# Fitting a nanobody to a sulfurtransferase surface

The site on this actinomycete sulfurtransferase posed a mixed chemical problem. Acidic side chains, which are costly to pull away from water, lay among nonpolar prolines and valines and stretches of exposed backbone. A binder had to cover the nonpolar patches while leaving the polar groups with partners. All structures and binding outcomes described here were predicted from computer models of the complex, and none was measured.

Target sequence, possibly a single domain of the enzyme: MGADALERVAVVVDARAPERFRGEAEPVDPVAGHVPGAVNVDTARNLDNHGHFRGAAELRELYAGVGATEGADVAAYCGSGVTATHDILAMEVAGIHSALFASSWSGWVADPEHPVERG

Starting nanobody: QVQLVESGGGLVQAGGSLRLSCAASGFTFRVWRMEWYRQAPGKEREGVASISPNGHGTRYADSVKGRFTISRDNAKNTVYLQMNSLKPEDTAVYYCNVKGTLRSRGDYNYWGQGTQVTVSA

In silico complex, binder last:
């Protein structure tokens, strides 16, 4: 989905590391921060201590904590659109359907008139 | 240029209701968080309510939670504040606010001129 379609979803999930979300580090793009109104679920949070996906119930609780529940309209993004599929897969395991904002952070900041949130 | 124009203020008796509007122009309204602030005489300006671009993320100051509702209409570039069960303590100038960071301009912060709300005992 494109950036203009994000206004139609209830929850926008940023799959990047928290320091990139908060605007504390941005090694790739010219502007640090996140899409206004987005919530952060780093892909590492989908995994247990052994690098396997957490169980469905645990993932459901994780995503419910940021408002992403079954039946909600959810989109996920990351830096360039590849790693956000990790959160999408984790949400599918949890029974939550979500769409990819494929151009992600790089696409968002390519428009110089798009606002940025930090923190 | 960014413009925010508040309306709907006035004098109301305690227990009454008012609906404030803020008409926005000069920016892409639908992608920005919008907020309401208020300032009573002799007090610092305080946050009242906040609404995410898509309208689904709302936050309220504890003093107004359950009584005030923020909403937005992205087709009309307008943010609203429905104020119910008004108290004399709600007397203030109410301001519409947009703030954030743009790649093109860095940090910026725009305020409307405000609308007076006066709640009589």

Residues are numbered sequentially along each chain, without an antibody numbering scheme. In each round, a script made one edit to the best design so far, called the baseline.

## The acidic helix and the opposite edge

Round 1 tested R30→K in CDR1, the nanobody's first binding loop, where arginine lay against target E7 and formed a salt bridge with it. The prediction was essentially unchanged, and R30 stayed. Lysine only grazed target D4 and E7, suggesting that a close salt bridge was dispensable when the positive charge remained.

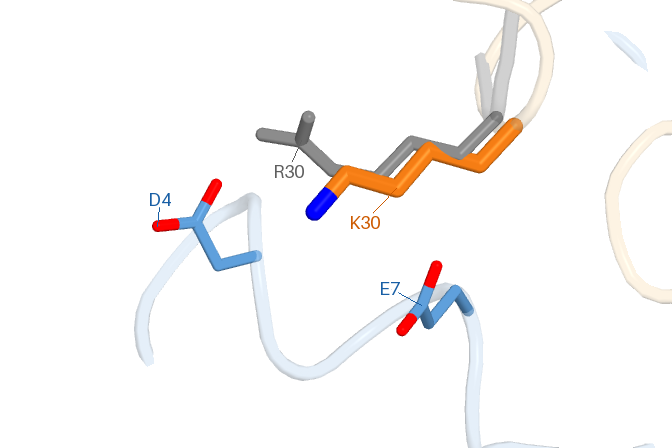
R30→K beside target D4 and E7, with the old side chain in gray, the new one in orange and target residues in blue. Throughout, dashed lines are the polar contacts of just the one model drawn; the description keeps to bonds found in a majority of the models.

Round 2 made S104→A in CDR3, removing the hydroxyl from a serine that brushed target P112 and E113. The calculation had no real preference, so serine remained. Alanine made no lasting contact, and there had apparently been little to lose.

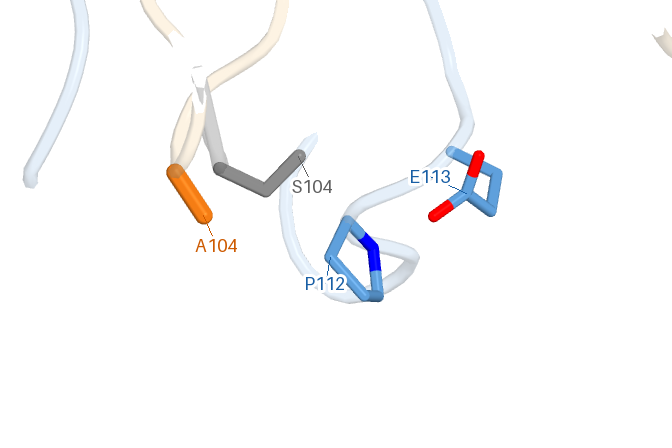
S104→A near target P112 and E113.

## CDR2 at target G37

In round 3, S52→I enlarged a CDR2 residue that scarcely reached target G37. The variant came out ahead in the prediction and became the baseline. Isoleucine rested against G37. Because glycine has no side chain, its backbone is open to approach, and the branched hydrocarbon probably filled space that serine had left empty.

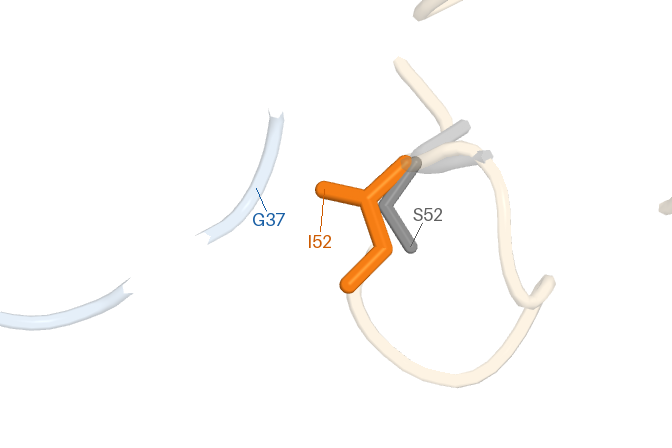
S52→I beside target G37.

## The rim of the interface

Round 4 applied R30→K to the new baseline, in which arginine still paired with target E7. Predicted binding held level, and the edit was set aside. Here lysine formed salt bridges with both target D4 and E7, consistent with either cation suiting this acidic helix.

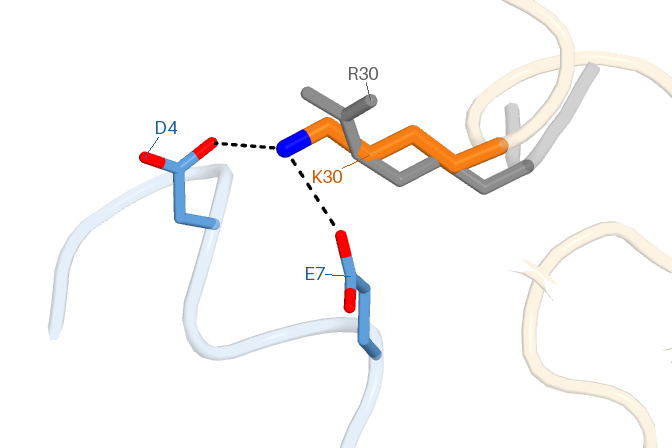
R30→K with target D4 and E7.

Round 5 introduced a negative charge with S104→D, where serine lightly touched target P112. The edit was predicted to boost binding and was carried forward. Aspartate itself still only skimmed P112, but binder R30 gained a salt bridge to target D4, and binder R103 gained a hydrogen bond to the backbone of target A110. The benefit may therefore have been indirect, perhaps through the shape of CDR3.

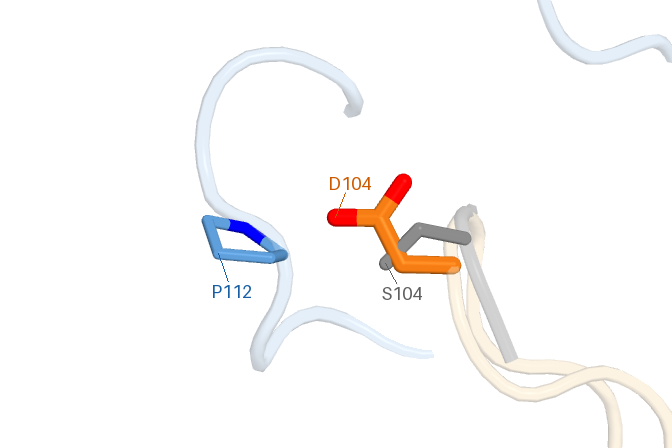
S104→D near target P112.

Round 6 tried N109→M at a CDR3 position with no persistent target contact. The two designs fared about equally in silico, and asparagine stayed. Methionine found no steady partner either, so its nonpolar surface presumably went unused.

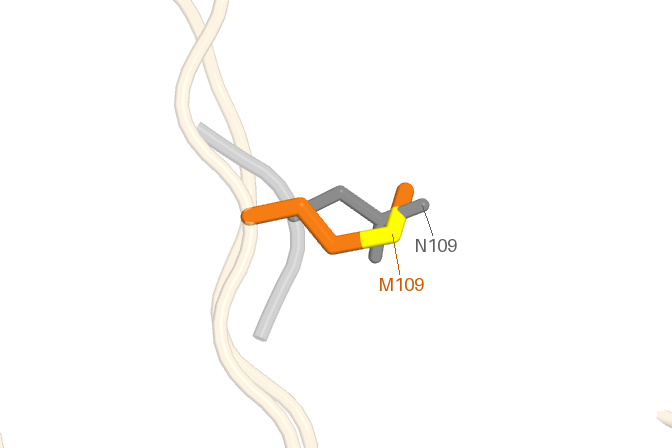
N109→M, with no target residue close enough to draw.

Round 7 returned to R30→K, with arginine now bridging to target D4 and leaning on E7. The calculation registered no clear change, leaving the baseline intact. Lysine made only glancing contact with both, again suggesting tolerance in where the charge sat.

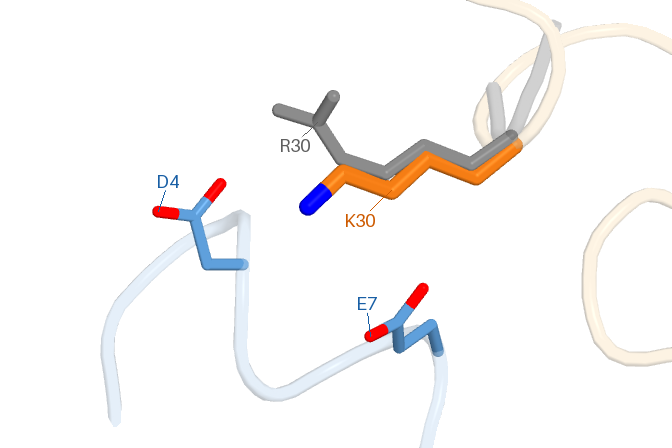
R30→K alongside target D4 and E7.

In round 8, Y108→I replaced a CDR3 tyrosine that had no stable contact with the target. The variant outperformed the baseline in silico and took its place. Isoleucine had no stable contact either, so the contacts did not explain the gain, although an effect on loop conformation was possible.

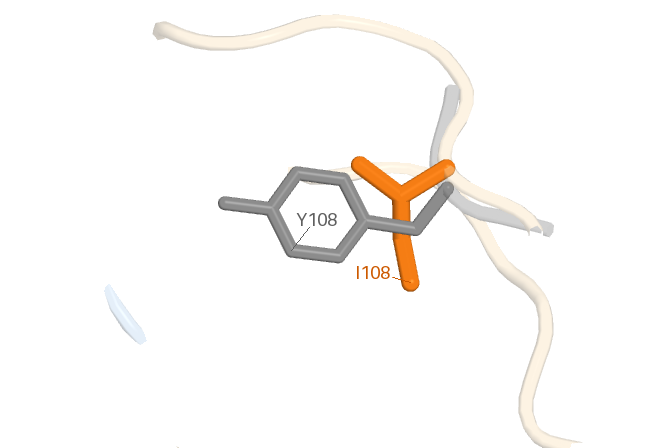
Y108→I, with no target residue near enough to be shown.

## CDR2 and the target's loops

Round 9 tested N54→F in CDR2, where asparagine lay against target E7 and hydrogen-bonded to the backbone of V9. The prediction was about even, and N54 was retained. Phenylalanine spread across target L6, E7, V12, V35 and W108, while binder G55 formed a backbone hydrogen bond with target V9. These contacts may simply have offset the loss of the amide.

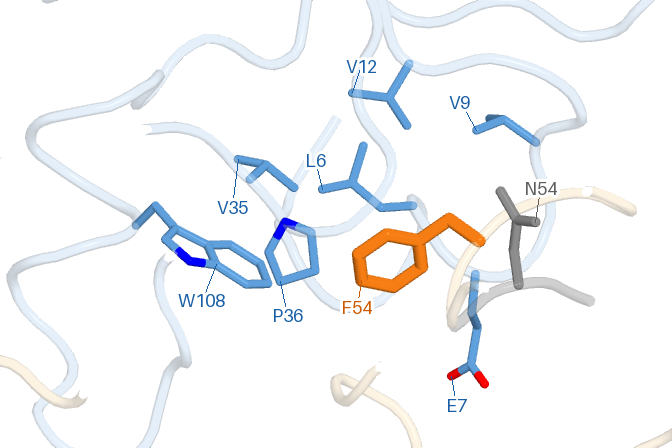
N54→F among target L6, E7, V9, V12, V35, P36 and W108.

Round 10 made I52→Y, placing an aromatic ring where isoleucine covered target G37. The edit was strongly disfavored by the calculation and was discarded. Yet tyrosine contacted target P36, G37 and E117 and hydrogen-bonded to E117, and binder N54, N74 and T101 also gained contacts. The ring may have crowded a space better sized for isoleucine, or disturbed the surroundings of the charged E117.

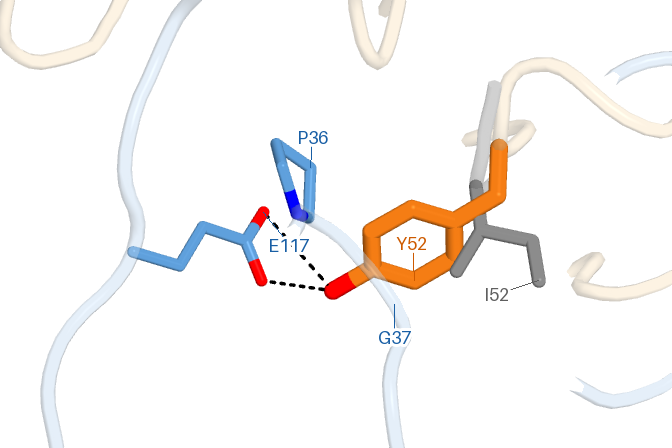
I52→Y with target P36, G37 and E117.

## CDR3 along the target's tail

Round 11 trimmed CDR3 with T101→A. Threonine touched target R118, and its backbone hydrogen-bonded to that of target V116. Predicted binding hardly moved, and threonine stayed. Alanine lost the R118 contact but kept the backbone bond, which was probably the more important interaction.

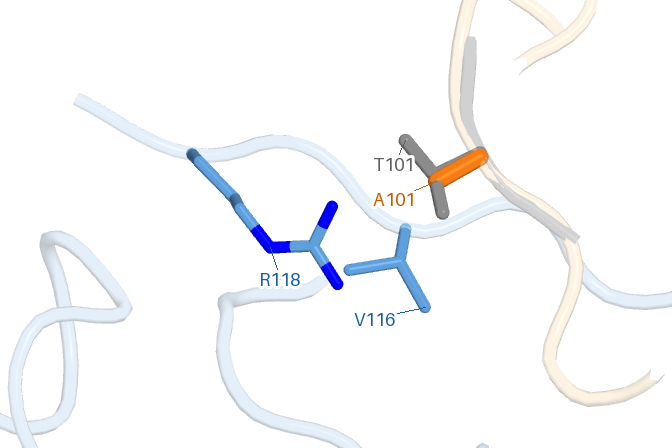
T101→A beside target V116 and R118.

In round 12, T101→V exchanged the hydroxyl for a methyl group at the same contact with target V116 and R118. This too was neutral in the prediction and was not adopted. Valine preserved the backbone bond and nestled against both residues, supporting the idea that the choice of small side chain mattered little.

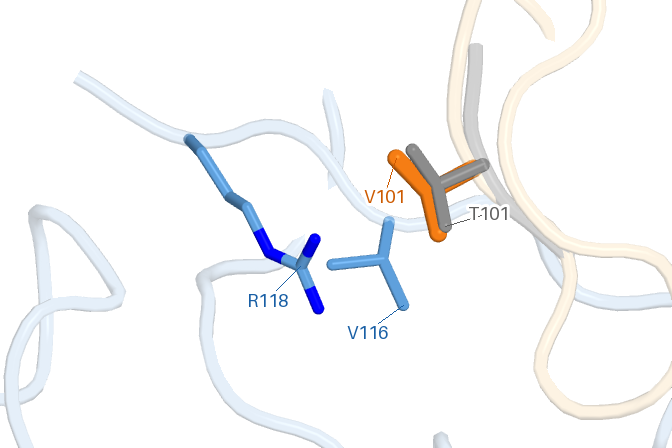
T101→V beside target V116 and R118.

## Side chains facing the target's backbone

Round 13 tried N54→V, replacing the amide that met target E7 and the backbone of V9. The variant was predicted to bind worse, so asparagine remained. Valine contacted target L6, V12 and G37, and binder G55 again bonded to target V9, but binder H56 lost its contact with target A10. Unlike phenylalanine, valine may have buried too little surface to repay what was lost.

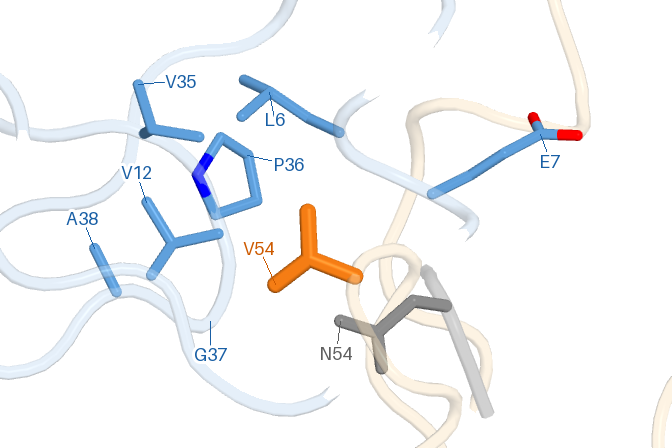
N54→V among target L6, E7, V12, V35, P36, G37 and A38.

Round 14 made R103→L in CDR3. Arginine lay against target V31 and P112 and donated hydrogen bonds to the backbone of target V109 and A110. Leucine came out behind in the prediction and was dropped. It kept only the V31 contact, probably because a shorter hydrocarbon could reproduce some of arginine's packing but none of its side-chain hydrogen bonding.

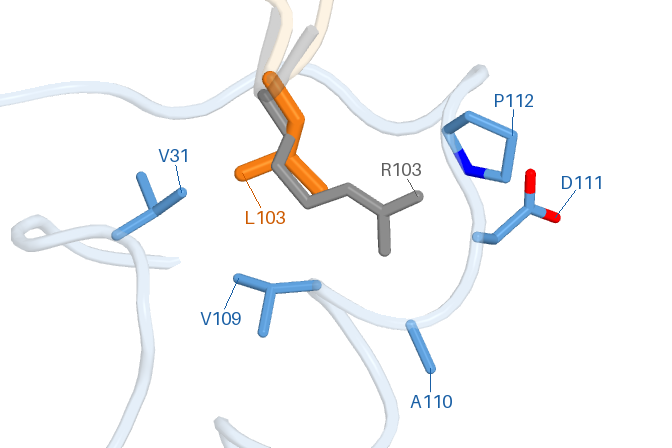
R103→L with target V31, V109, A110, D111 and P112.

## CDR1 at target E7

In round 15, R30→G removed the side chain that rested on target E7 and paired with its charge. The edit was predicted to diminish binding sharply and was rejected. The variant could not be placed reliably on the target, so its contacts were unknown. Loss of the long cationic side chain, added loop flexibility, or both could have been responsible.

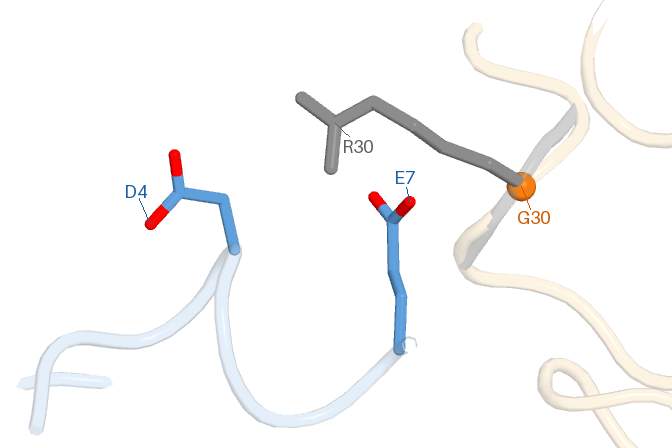
R30→G laid onto the baseline's pose, near target D4 and E7.

Round 16 tested R30→K at that same pairing with target E7. The variant ran level with the baseline in silico, and arginine was kept. Lysine reproduced both the packing and the salt bridge, suggesting that length and charge mattered more than arginine's particular head group.

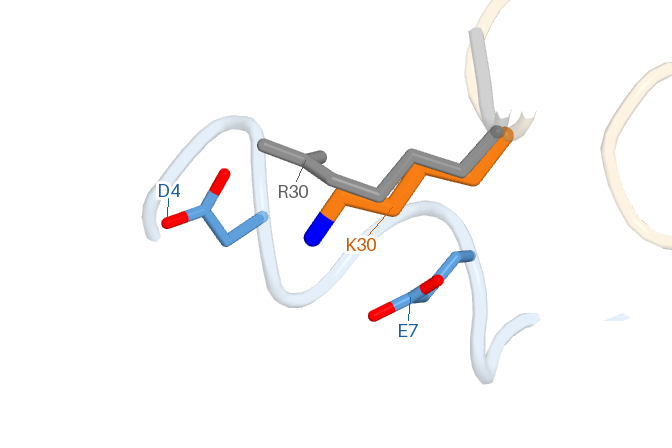
R30→K next to target D4 and E7.

## CDR3 around target P112 and V116

Round 17 made the reversion D104→S, where aspartate only brushed target P112. Serine underperformed in silico, and aspartate stayed. Serine nevertheless pressed against P112 and hydrogen-bonded to its backbone and to target E113. The contacts did not account for the result, although it agreed with the preference for aspartate in round 5.

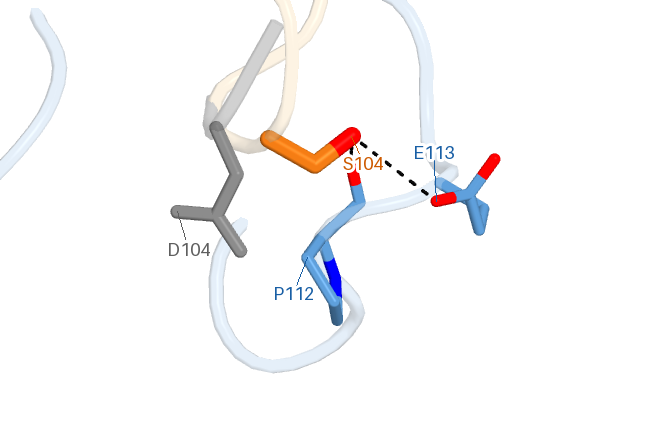
D104→S near target P112 and E113.

Round 18 tried R103→Y at the arginine that spanned target V31, P112 and the backbone of V109 and A110. The variant fell far behind in the prediction and was discarded. Modeling produced no trustworthy arrangement of the complex. A rigid ring probably could neither follow arginine's path nor replace its several hydrogen-bond donors.

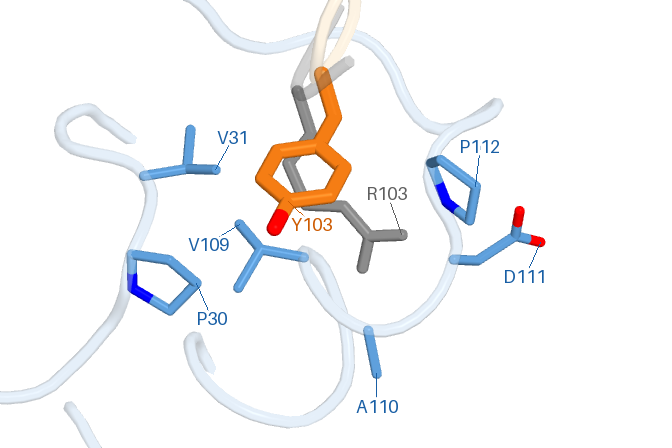
R103→Y with target P30, V31, V109, A110, D111 and P112.

In round 19, G100→N added a side chain to a CDR3 glycine that just reached target V116. The variant was predicted to bind far worse, so glycine remained. No dependable binding geometry emerged. Asparagine may have lacked room, or the loop may have needed backbone angles most accessible to glycine.

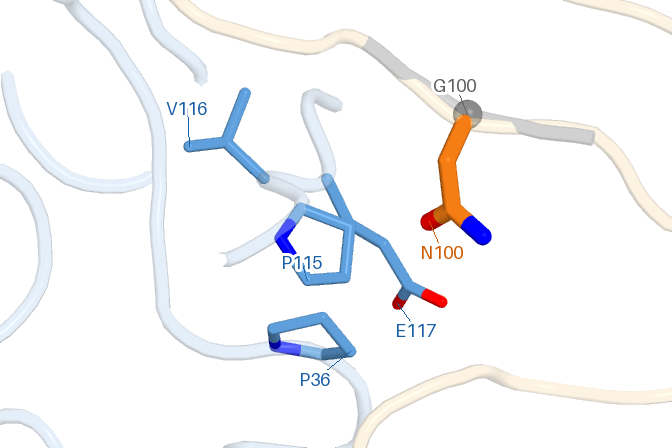
G100→N near target P36, P115, V116 and E117.

## The interface as a whole

The best design was the baseline established in round 8, carrying S52→I, S104→D and Y108→I. It was predicted to bind far better than the starting nanobody, although confidence in its modeled interface was only moderate.

Final nanobody: QVQLVESGGGLVQAGGSLRLSCAASGFTFRVWRMEWYRQAPGKEREGVASIIPNGHGTRYADSVKGRFTISRDNAKNTVYLQMNSLKPEDTAVYYCNVKGTLRDRGDINYWGQGTQVTVSA

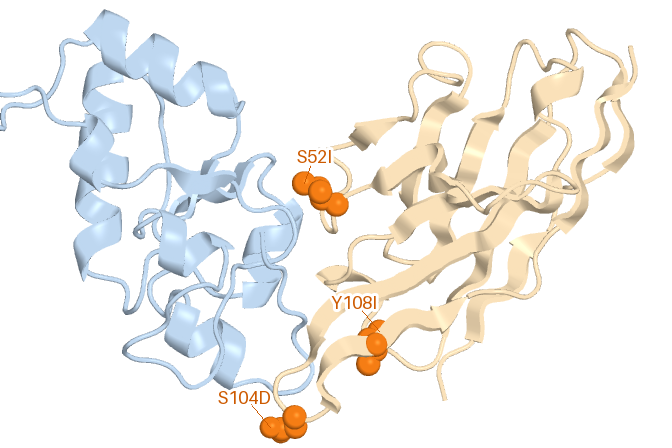
The final complex, with the target in pale blue, the binder in pale orange and the side chains changed from the start as orange spheres.

The predictions favored a long, positive side chain at binder position 30, facing target E7, with arginine and lysine about equal. At binder position 103 they favored arginine, which combined packing with hydrogen bonds to the target's backbone. In CDR2, isoleucine suited position 52 over target G37, while position 54 accepted asparagine or phenylalanine. Binder position 101 paired its backbone with target V116 and tolerated threonine, alanine or valine. Binder D104 and I108 were preferred despite making little or no direct contact.

Several other contacts were never tested by an edit. These included binder V31 and W32 on target P115, binder P53, H56 and L102 on target P36, A10 and E113 respectively, and the salt bridge from binder R33 to target E117.

On the binder, the calculations argued most strongly against glycine at 30, tyrosine at 52 or 103, and asparagine at 100. They also disfavored valine at 54, leucine at 103 and a return to serine at 104, where even added hydrogen bonds did not translate into better predicted binding.